Tuning a minibinder for a protein tyrosine phosphatase

The target is a protein tyrosine phosphatase from Polaromonas sp. YR568.

Target sequence: MARPSIHVLFVSCANRARSILAEACLNQLGKGRFHAFSCGMPGHTGGPIPEPVLEVLETASVATAGLHSKSWNEFTRMGTPRMDFVISLDEATARQHPSWPGQPDTALWGSPAILLPGIDSSELKTMSLQTLYSLRRRLELLVALPMHGSDRAALRSDIRDMAHMA

Starting minibinder: QSRRALLALAGGDAEEALSYLIREAERALRSGSAKDRAALRSFRKFLLRMRDRFRRRRRRFGESAEASFRPFAIRLAEIVLDFLRLNR

Predicted structure:
């Protein structure tokens, strides 16, 4: 029996690097069992995804089509698809996020900011690659977890425990 | 080679594979040479919780718990071994 896809929303302030890497990586690893999305804070989103971030994904053979920075307002309106899990990648977004429709389970996977003032392209590429591998470790465990639909609380606990696997 | 043996063990006896990984994490913590001791402690805690969860599932579901846990145990073993190698 096929299970419904699990919807996971990754949140970082600008939605241009960390949450983009997580979304793209989970969509590749999840192979239809997971459907990943990403967003950021209103007022900080909409800027382009830096070329070094896209290059890291392309070198890892991870699809980049359709990736873009967008506000979390796109996920809070009535009629939007419900998320099963919302994973914030920094404390600021974990503290300041809106009420999500459908009351998804939340977790904080703290990840250092990589779009630092003055960062050059080469350093951004290095930091993006390091961030991709750190997130991939946890995402690989997530997609491998044995699951059944009635054990949502256990899955929430597992996802929160994975925050420690940085 | 302990990697090959561990991955084979994870495919057939997930509890013993998890117990082995816990001992390896504990050995690394005792050595005092690990580069990221906080992460190593976190891996150990996670491994302990997964072993306890596997034991509870085996009590409830019997032999089918092993089969459902096997892909996870193999992946976790790979990840932990890679982490321990990097923390030498």
């Amino acid at each position: 029996m096929a299970r419904p896809s699990i919807h996971v929303l990754f949140v970082s302030c600008a939605n241009r690097a960390r949450s983009i890497l997580a979304e793209a990586c989970l969509n590749q690893l999840g192979k239809g069992r997971f459907h990943a999305f990403s967003c950021g804070m209103p007022g900080h989103t909409g800027g382009p995804i830096p070329e070094p971030v896209l290059e890291v994904l392309e070198t890892a053979s991870v699809a980049t089509a359709g990736l873009h920075s967008k506000s979390w307002n796109e996920f809070t309106r009535m009629g939007t698809p419900r998320m099963d899990f919302v994973i914030s990648l920094d404390e600021a977004t974990a503290r300041q996020h809106p009420s999500w429709p459908g009351q998804p389970d939340t977790a904080l996977w703290g990840s250092p900011a990589i779009l630092l003032p003055g960062i050059d392209s080469s350093e951004l590429k290095t930091m993006s690659l390091q961030t991709l591998y750190s997130l991939r470790r946890r995402l690989e465990l997530l997609v491998a977890l044995p699951m059944h639909g009635s054990d949502r609380a256990a899955l929430r606990s597992d996802i929160r425990d994975m925050a420690h696997m940085a | 080679q302990s990697r090959r043996a561990l991955l084979a063990l994870a495919g057939g006896d997930a509890e013993e594979a998890l117990s082995y990984l816990i001992r390896e994490a504990e050995r690394a913590l005792r050595s005092g040479s690990a580069k990221d001791r906080a992460a190593l402690r976190s891996f150990r805690k996670f491994l302990l919780r997964m072993r306890d969860r596997f034991r509870r599932r085996r009590r409830r579901f019997g032999e089918s718990a092993e089969a459902s846990f096997r892909p996870f145990a193999i992946r976790l073993a790979e990840i932990v071994l890679d982490f321990l190698r990097l923390n030498r």

All structures here are predicted, and every verdict on binding is computed from them rather than measured.

What happens if the binder takes Arg57 to Leu in helix 3, plus Arg75 to Asn and Leu76 to Asn in helix 4?

Result: a large predicted loss, so the starting design remains the running best. In that design, Arg57 hydrogen-bonds to the target's His148, while Arg75 and Leu76 rest against the target's Glu140 and Leu141, respectively. The variant has no reliable placement on the target, and the blame cannot be divided among its mutations.

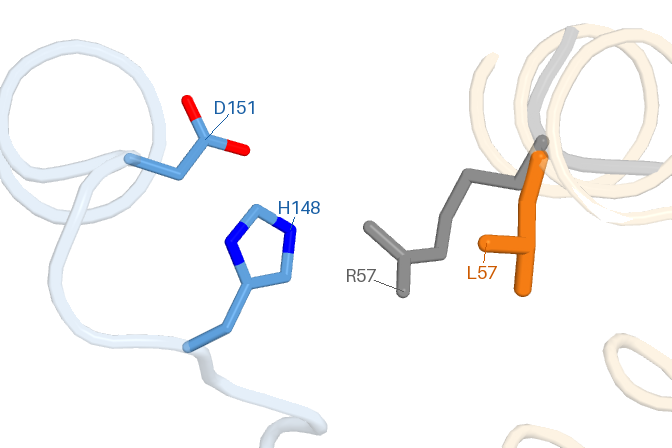
Arg57 to Leu on the earlier pose near target His148 and Asp151, with the old side chain gray, the new one orange and target residues blue. Throughout, dashed lines are the polar contacts of just the one model drawn; a bond that most other predictions lack is treated as absent in the text.

How does Phe46 to Leu, in helix 3, fare?

Result: it scores above the starting design and becomes the running best. Phe46 lies against the target's Asp161 and Met165; leucine keeps Met165 and meets Asp158 instead. The binder's Ser42, Arg53 and Phe72 also gain contacts, suggesting that a smaller hydrophobic side chain lets the helices settle more snugly.

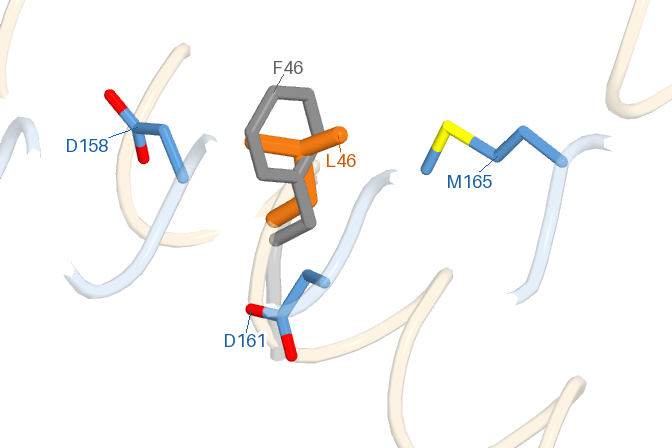
Phe46 to Leu beside target Asp158, Asp161 and Met165.

What about Phe43 to Ile with Leu46 to Tyr, both in helix 3?

Result: the variant is less likely to bind, by the model, and is set aside. Phe43 sits against the target's Met165, which isoleucine only grazes. Tyr46 touches the target's Asp161 and Met165, as the original phenylalanine does, and the binder's Ser42 loses Asp161. Restoring a ring may undo the closer fit, though Ile43 could also be responsible.

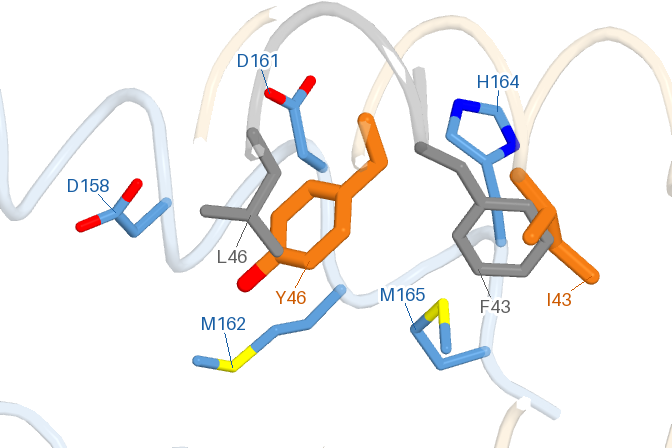
Leu46 to Tyr and Phe43 to Ile near target Asp158, Asp161, Met162, His164 and Met165.

What comes of combining Phe43 to Leu, Leu46 to Lys and, in helix 4, Phe72 to Tyr?

Result: it scores far below the running best and is dropped. No dependable pose emerges. Phe43 and Leu46 normally share the target's Met165, while Phe72 covers its Leu141, Ala144, Leu145, Pro146 and Met162. A lysine charge beside that greasy surface could be costly, but this variant does not isolate it.

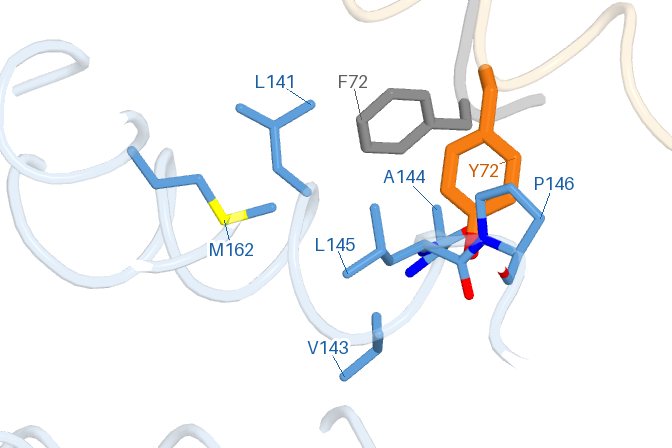
Phe72 to Tyr on the earlier pose, among target residues including Leu141, Leu145 and Met162.

How does the single mutation Phe72 to Glu compare?

Result: a predicted loss, so Phe72 stays. Where the ring spreads across the target's hydrophobic patch, glutamate merely brushes Ala144. The binder's Phe43 picks up the target's Leu141, but other contacts fall away. A carboxylate prefers water, which probably makes it a poor cover for this surface.

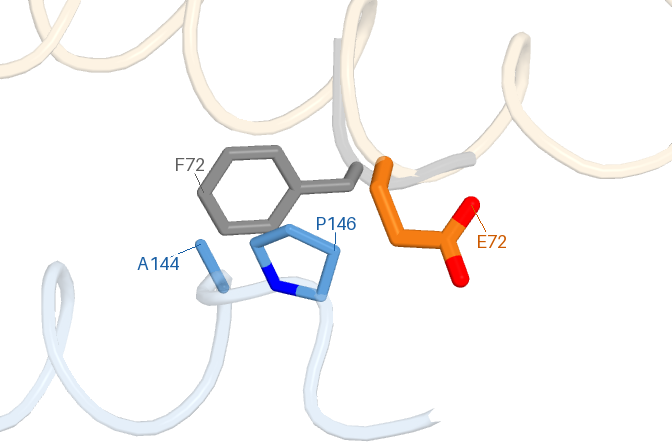
Phe72 to Glu beside target Ala144 and Pro146.

What do Phe43 to Leu, Arg49 to Gln and Phe69 to Ser do together?

Result: the model finds binding much less likely, and none is kept. In the running best, Arg49 of helix 3 forms salt bridges with the target's Asp158 and Asp161 and hydrogen-bonds to its Ser157 backbone. Phe69 of helix 4 leans on the target's Pro146, and Phe43 on Met165. The variant cannot be placed with confidence. Losing both a charge and hydrophobic bulk may be too much.

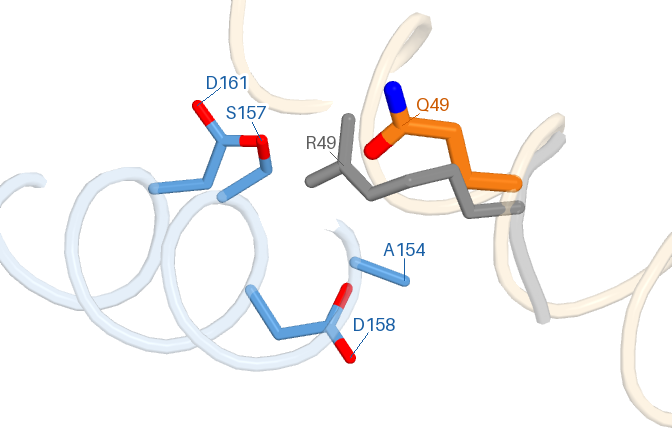
Arg49 to Gln on the earlier pose, near target Ala154, Ser157, Asp158 and Asp161.

What if Lys45 to Arg, in helix 3, accompanies Phe72 to Tyr?

Result: a predicted draw, leaving the running best in place. Lys45 hardly reaches the target's Asp161, whereas arginine forms a salt bridge with it. Tyr72 holds the target's Ala144 and Leu145 but gives up Leu141, Pro146 and Met162. Better charge pairing may offset poorer packing, or both effects may be small.

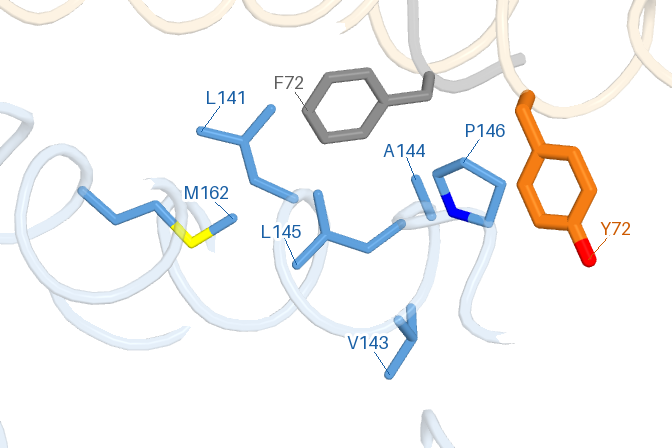
Phe72 to Tyr among target Leu141, Val143, Ala144, Leu145, Pro146 and Met162.

Does Ser68 to Arg, in helix 4, make a difference?

Result: it scores about level with the running best and is not adopted. Serine has no lasting contact with the target, and the longer arginine only skims the target's Pro146 and His148. Added reach seems to count for little without a firm partner.

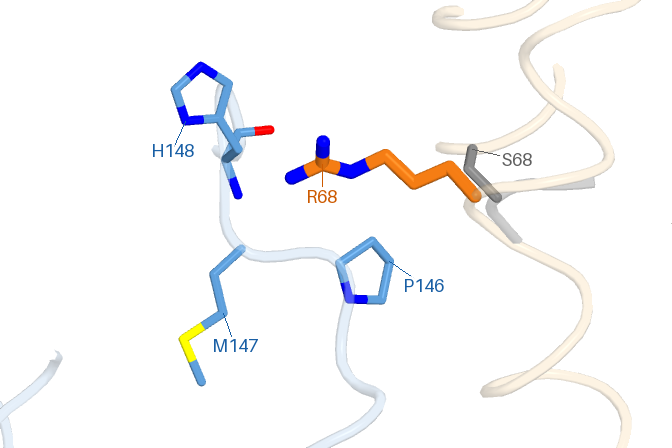
Ser68 to Arg near target Pro146, Met147 and His148.

How do Phe43 to Val, Arg53 to Lys and Ser68 to Arg work as a set?

Result: a large predicted gain, and all three enter the running best. The binder shifts on the target. In helix 3, Arg53 touches the target's Ser150 and pairs with Asp158; its replacement, lysine, pairs with both Asp158 and Asp161 and hydrogen-bonds to the side chain and backbone of Ser157. Val43 keeps the target's Met165, and Arg68 now hydrogen-bonds to the target's Ser150 and His148 backbone.

Lysine's compact charged tip appears well suited to this acidic spot, but the credit belongs to the combination. Arg68 alone makes no clear difference, so any benefit from it seems to depend on the other mutations.

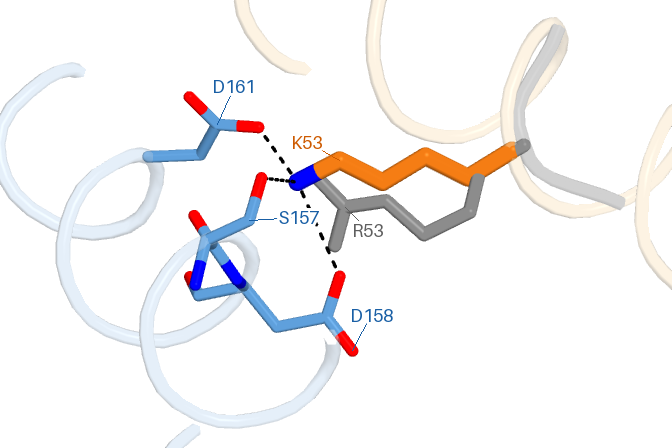
Arg53 to Lys beside target Ser157, Asp158 and Asp161.

What does Lys53 to Tyr do?

Result: the variant falls far below the running best in the prediction and is discarded. Lysine's salt bridges and hydrogen bonds vanish, the pose moves, and tyrosine lands on the target's Pro146. An uncharged ring cannot balance the target's aspartates, which supports reading Lys53 as an anchor.

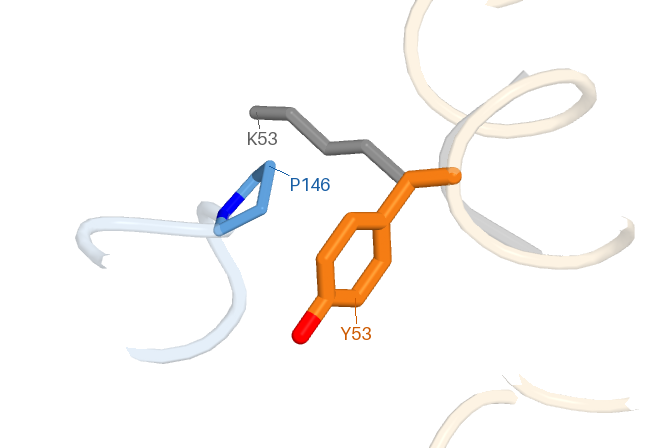
Lys53 to Tyr with target Pro146.

Next, what of Ala39 to Phe in helix 3, with Arg57 to Lys and Leu76 to Lys?

Result: a steep predicted loss, and nothing carries forward. Beforehand, Ala39 just brushes the target's Ala166, Arg57 now pairs with its Asp158, and Leu76 rests on its Leu141. The variant yields no trustworthy pose. Lys57 preserves the charge, while Lys76 puts one against a hydrophobic residue and is a plausible culprit, though the bulk of Phe39 could matter too.

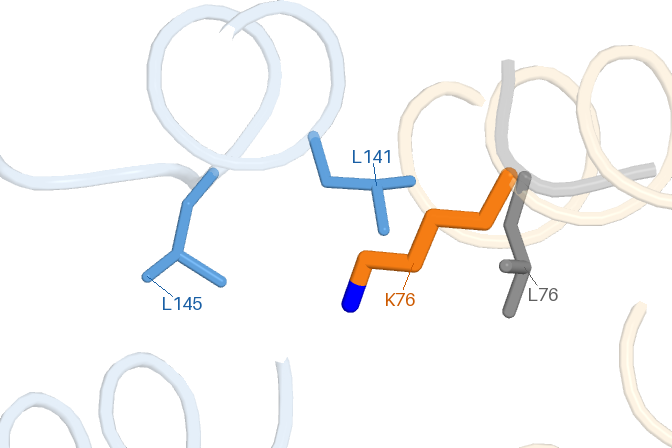
Leu76 to Lys on the earlier pose, near target Leu141 and Leu145.

What is the effect of Ala39 to Ile?

Result: binding becomes less likely, by the model, so alanine stays. Isoleucine turns a glancing touch on the target's Ala166 into real packing, while the binder's Arg68 loses its hydrogen bond to the target's His148 backbone and its packing against Ser150. The local contacts do not explain the loss.

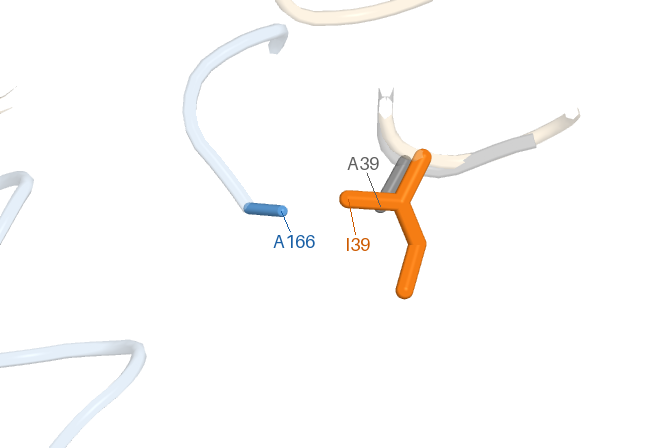
Ala39 to Ile beside target Ala166.

How does Arg57 to Leu behave on its own?

Result: it scores far below the running best and is not kept. The salt bridge to the target's Asp158 disappears, and leucine settles against the target's Pro146 and His148 in a shifted pose. The binder's Ser42 also loses its hydrogen bond to the target's His164 backbone. Arginine's long, charged side chain may help hold helix 3 in position.

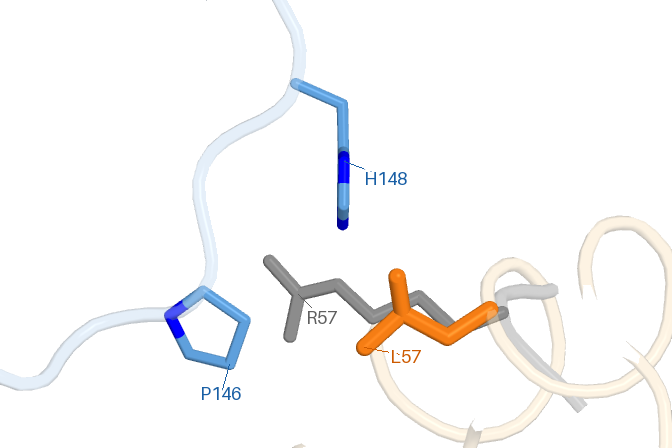
Arg57 to Leu near target Pro146 and His148.

What follows from Val43 to Tyr, Arg57 to Tyr and, in helix 4, Ile79 to Met?

Result: the prediction is a large loss, and the running best stands. Tyr43 still meets the target's Met165. Tyr57 trades the Asp158 salt bridge for a hydrogen bond to the target's His148 backbone. Met79 retains the target's Leu141 and Met165 but loses isoleucine's contacts with Arg137 and Glu140. The pose moves again, echoing the Leu57 variant, though any of the mutations could contribute.

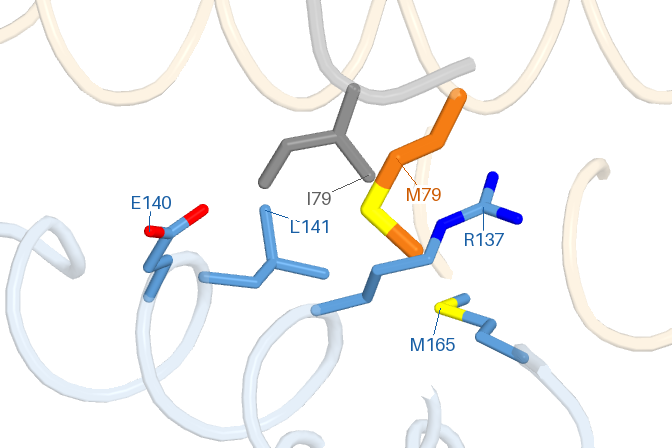
Ile79 to Met among target Arg137, Glu140, Leu141 and Met165.

And what about Phe69 to Tyr with Ile79 to Val?

Result: a predicted gain, making this the running best. Tyr69 preserves the ring's contact with the target's Pro146 and adds a hydrogen bond to Ser150, as the binder's Arg68 lets go of Ser150 and His148 and meets Gly149. Val79 keeps the target's Arg137, Leu141 and Met165 but releases Glu140, which the binder's Arg75 now touches. The new hydroxyl is an appealing explanation, but neither mutation is tested alone.

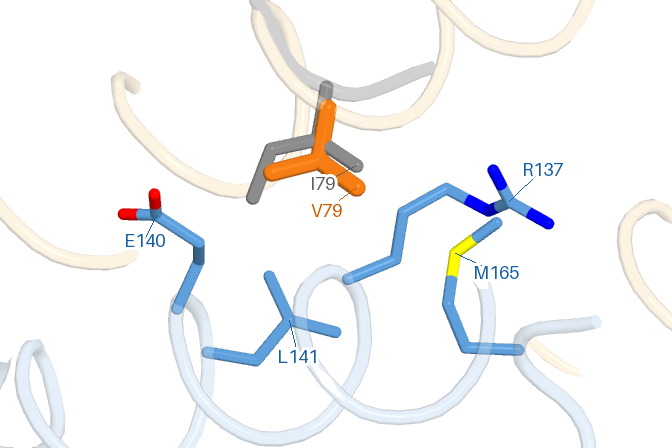
Ile79 to Val among target Arg137, Glu140, Leu141 and Met165.

This variant is the overall best, scoring far above the starting design with a confidently predicted interface. It carries Phe43 to Val, Phe46 to Leu, Arg53 to Lys, Ser68 to Arg, Phe69 to Tyr and Ile79 to Val.

Final sequence: QSRRALLALAGGDAEEALSYLIREAERALRSGSAKDRAALRSVRKLLLRMRDKFRRRRRRFGESAEARYRPFAIRLAEVVLDFLRLNR

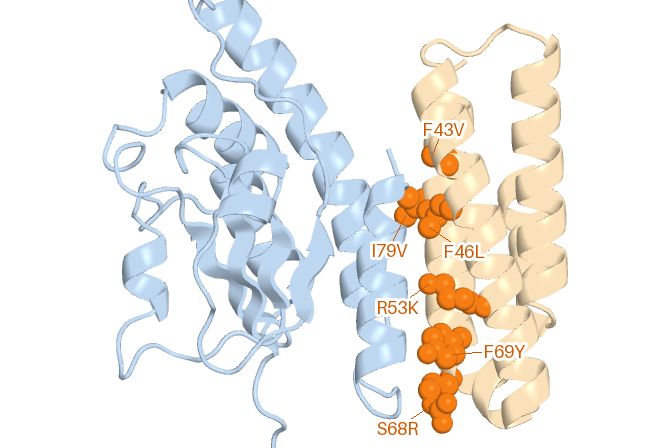
The whole final complex, with the target pale blue, the binder pale orange and side chains that differ from the start as orange spheres.

The predictions favor a binder that pairs positive charge with well-fitted hydrophobic side chains. On helix 3, Arg49, Lys53 and Arg57 serve the target's Asp158 and Asp161, while modestly sized Val43 and Leu46 meet its Met165. On helix 4, Phe72, Leu76 and Val79 cover the hydrophobic surface around the target's Leu141. At the margins, the binder's Tyr69 offers a ring to the target's Pro146 and a hydroxyl to its Ser150, and the binder's Arg75 pairs with the target's Glu140.

Single mutations argue most clearly against tyrosine at binder position 53, leucine at 57, glutamate at 72 and isoleucine at 39, and for leucine over phenylalanine at 46. Polar or charged replacements for Leu46 and Leu76 also look risky, though that evidence comes only from combined mutations.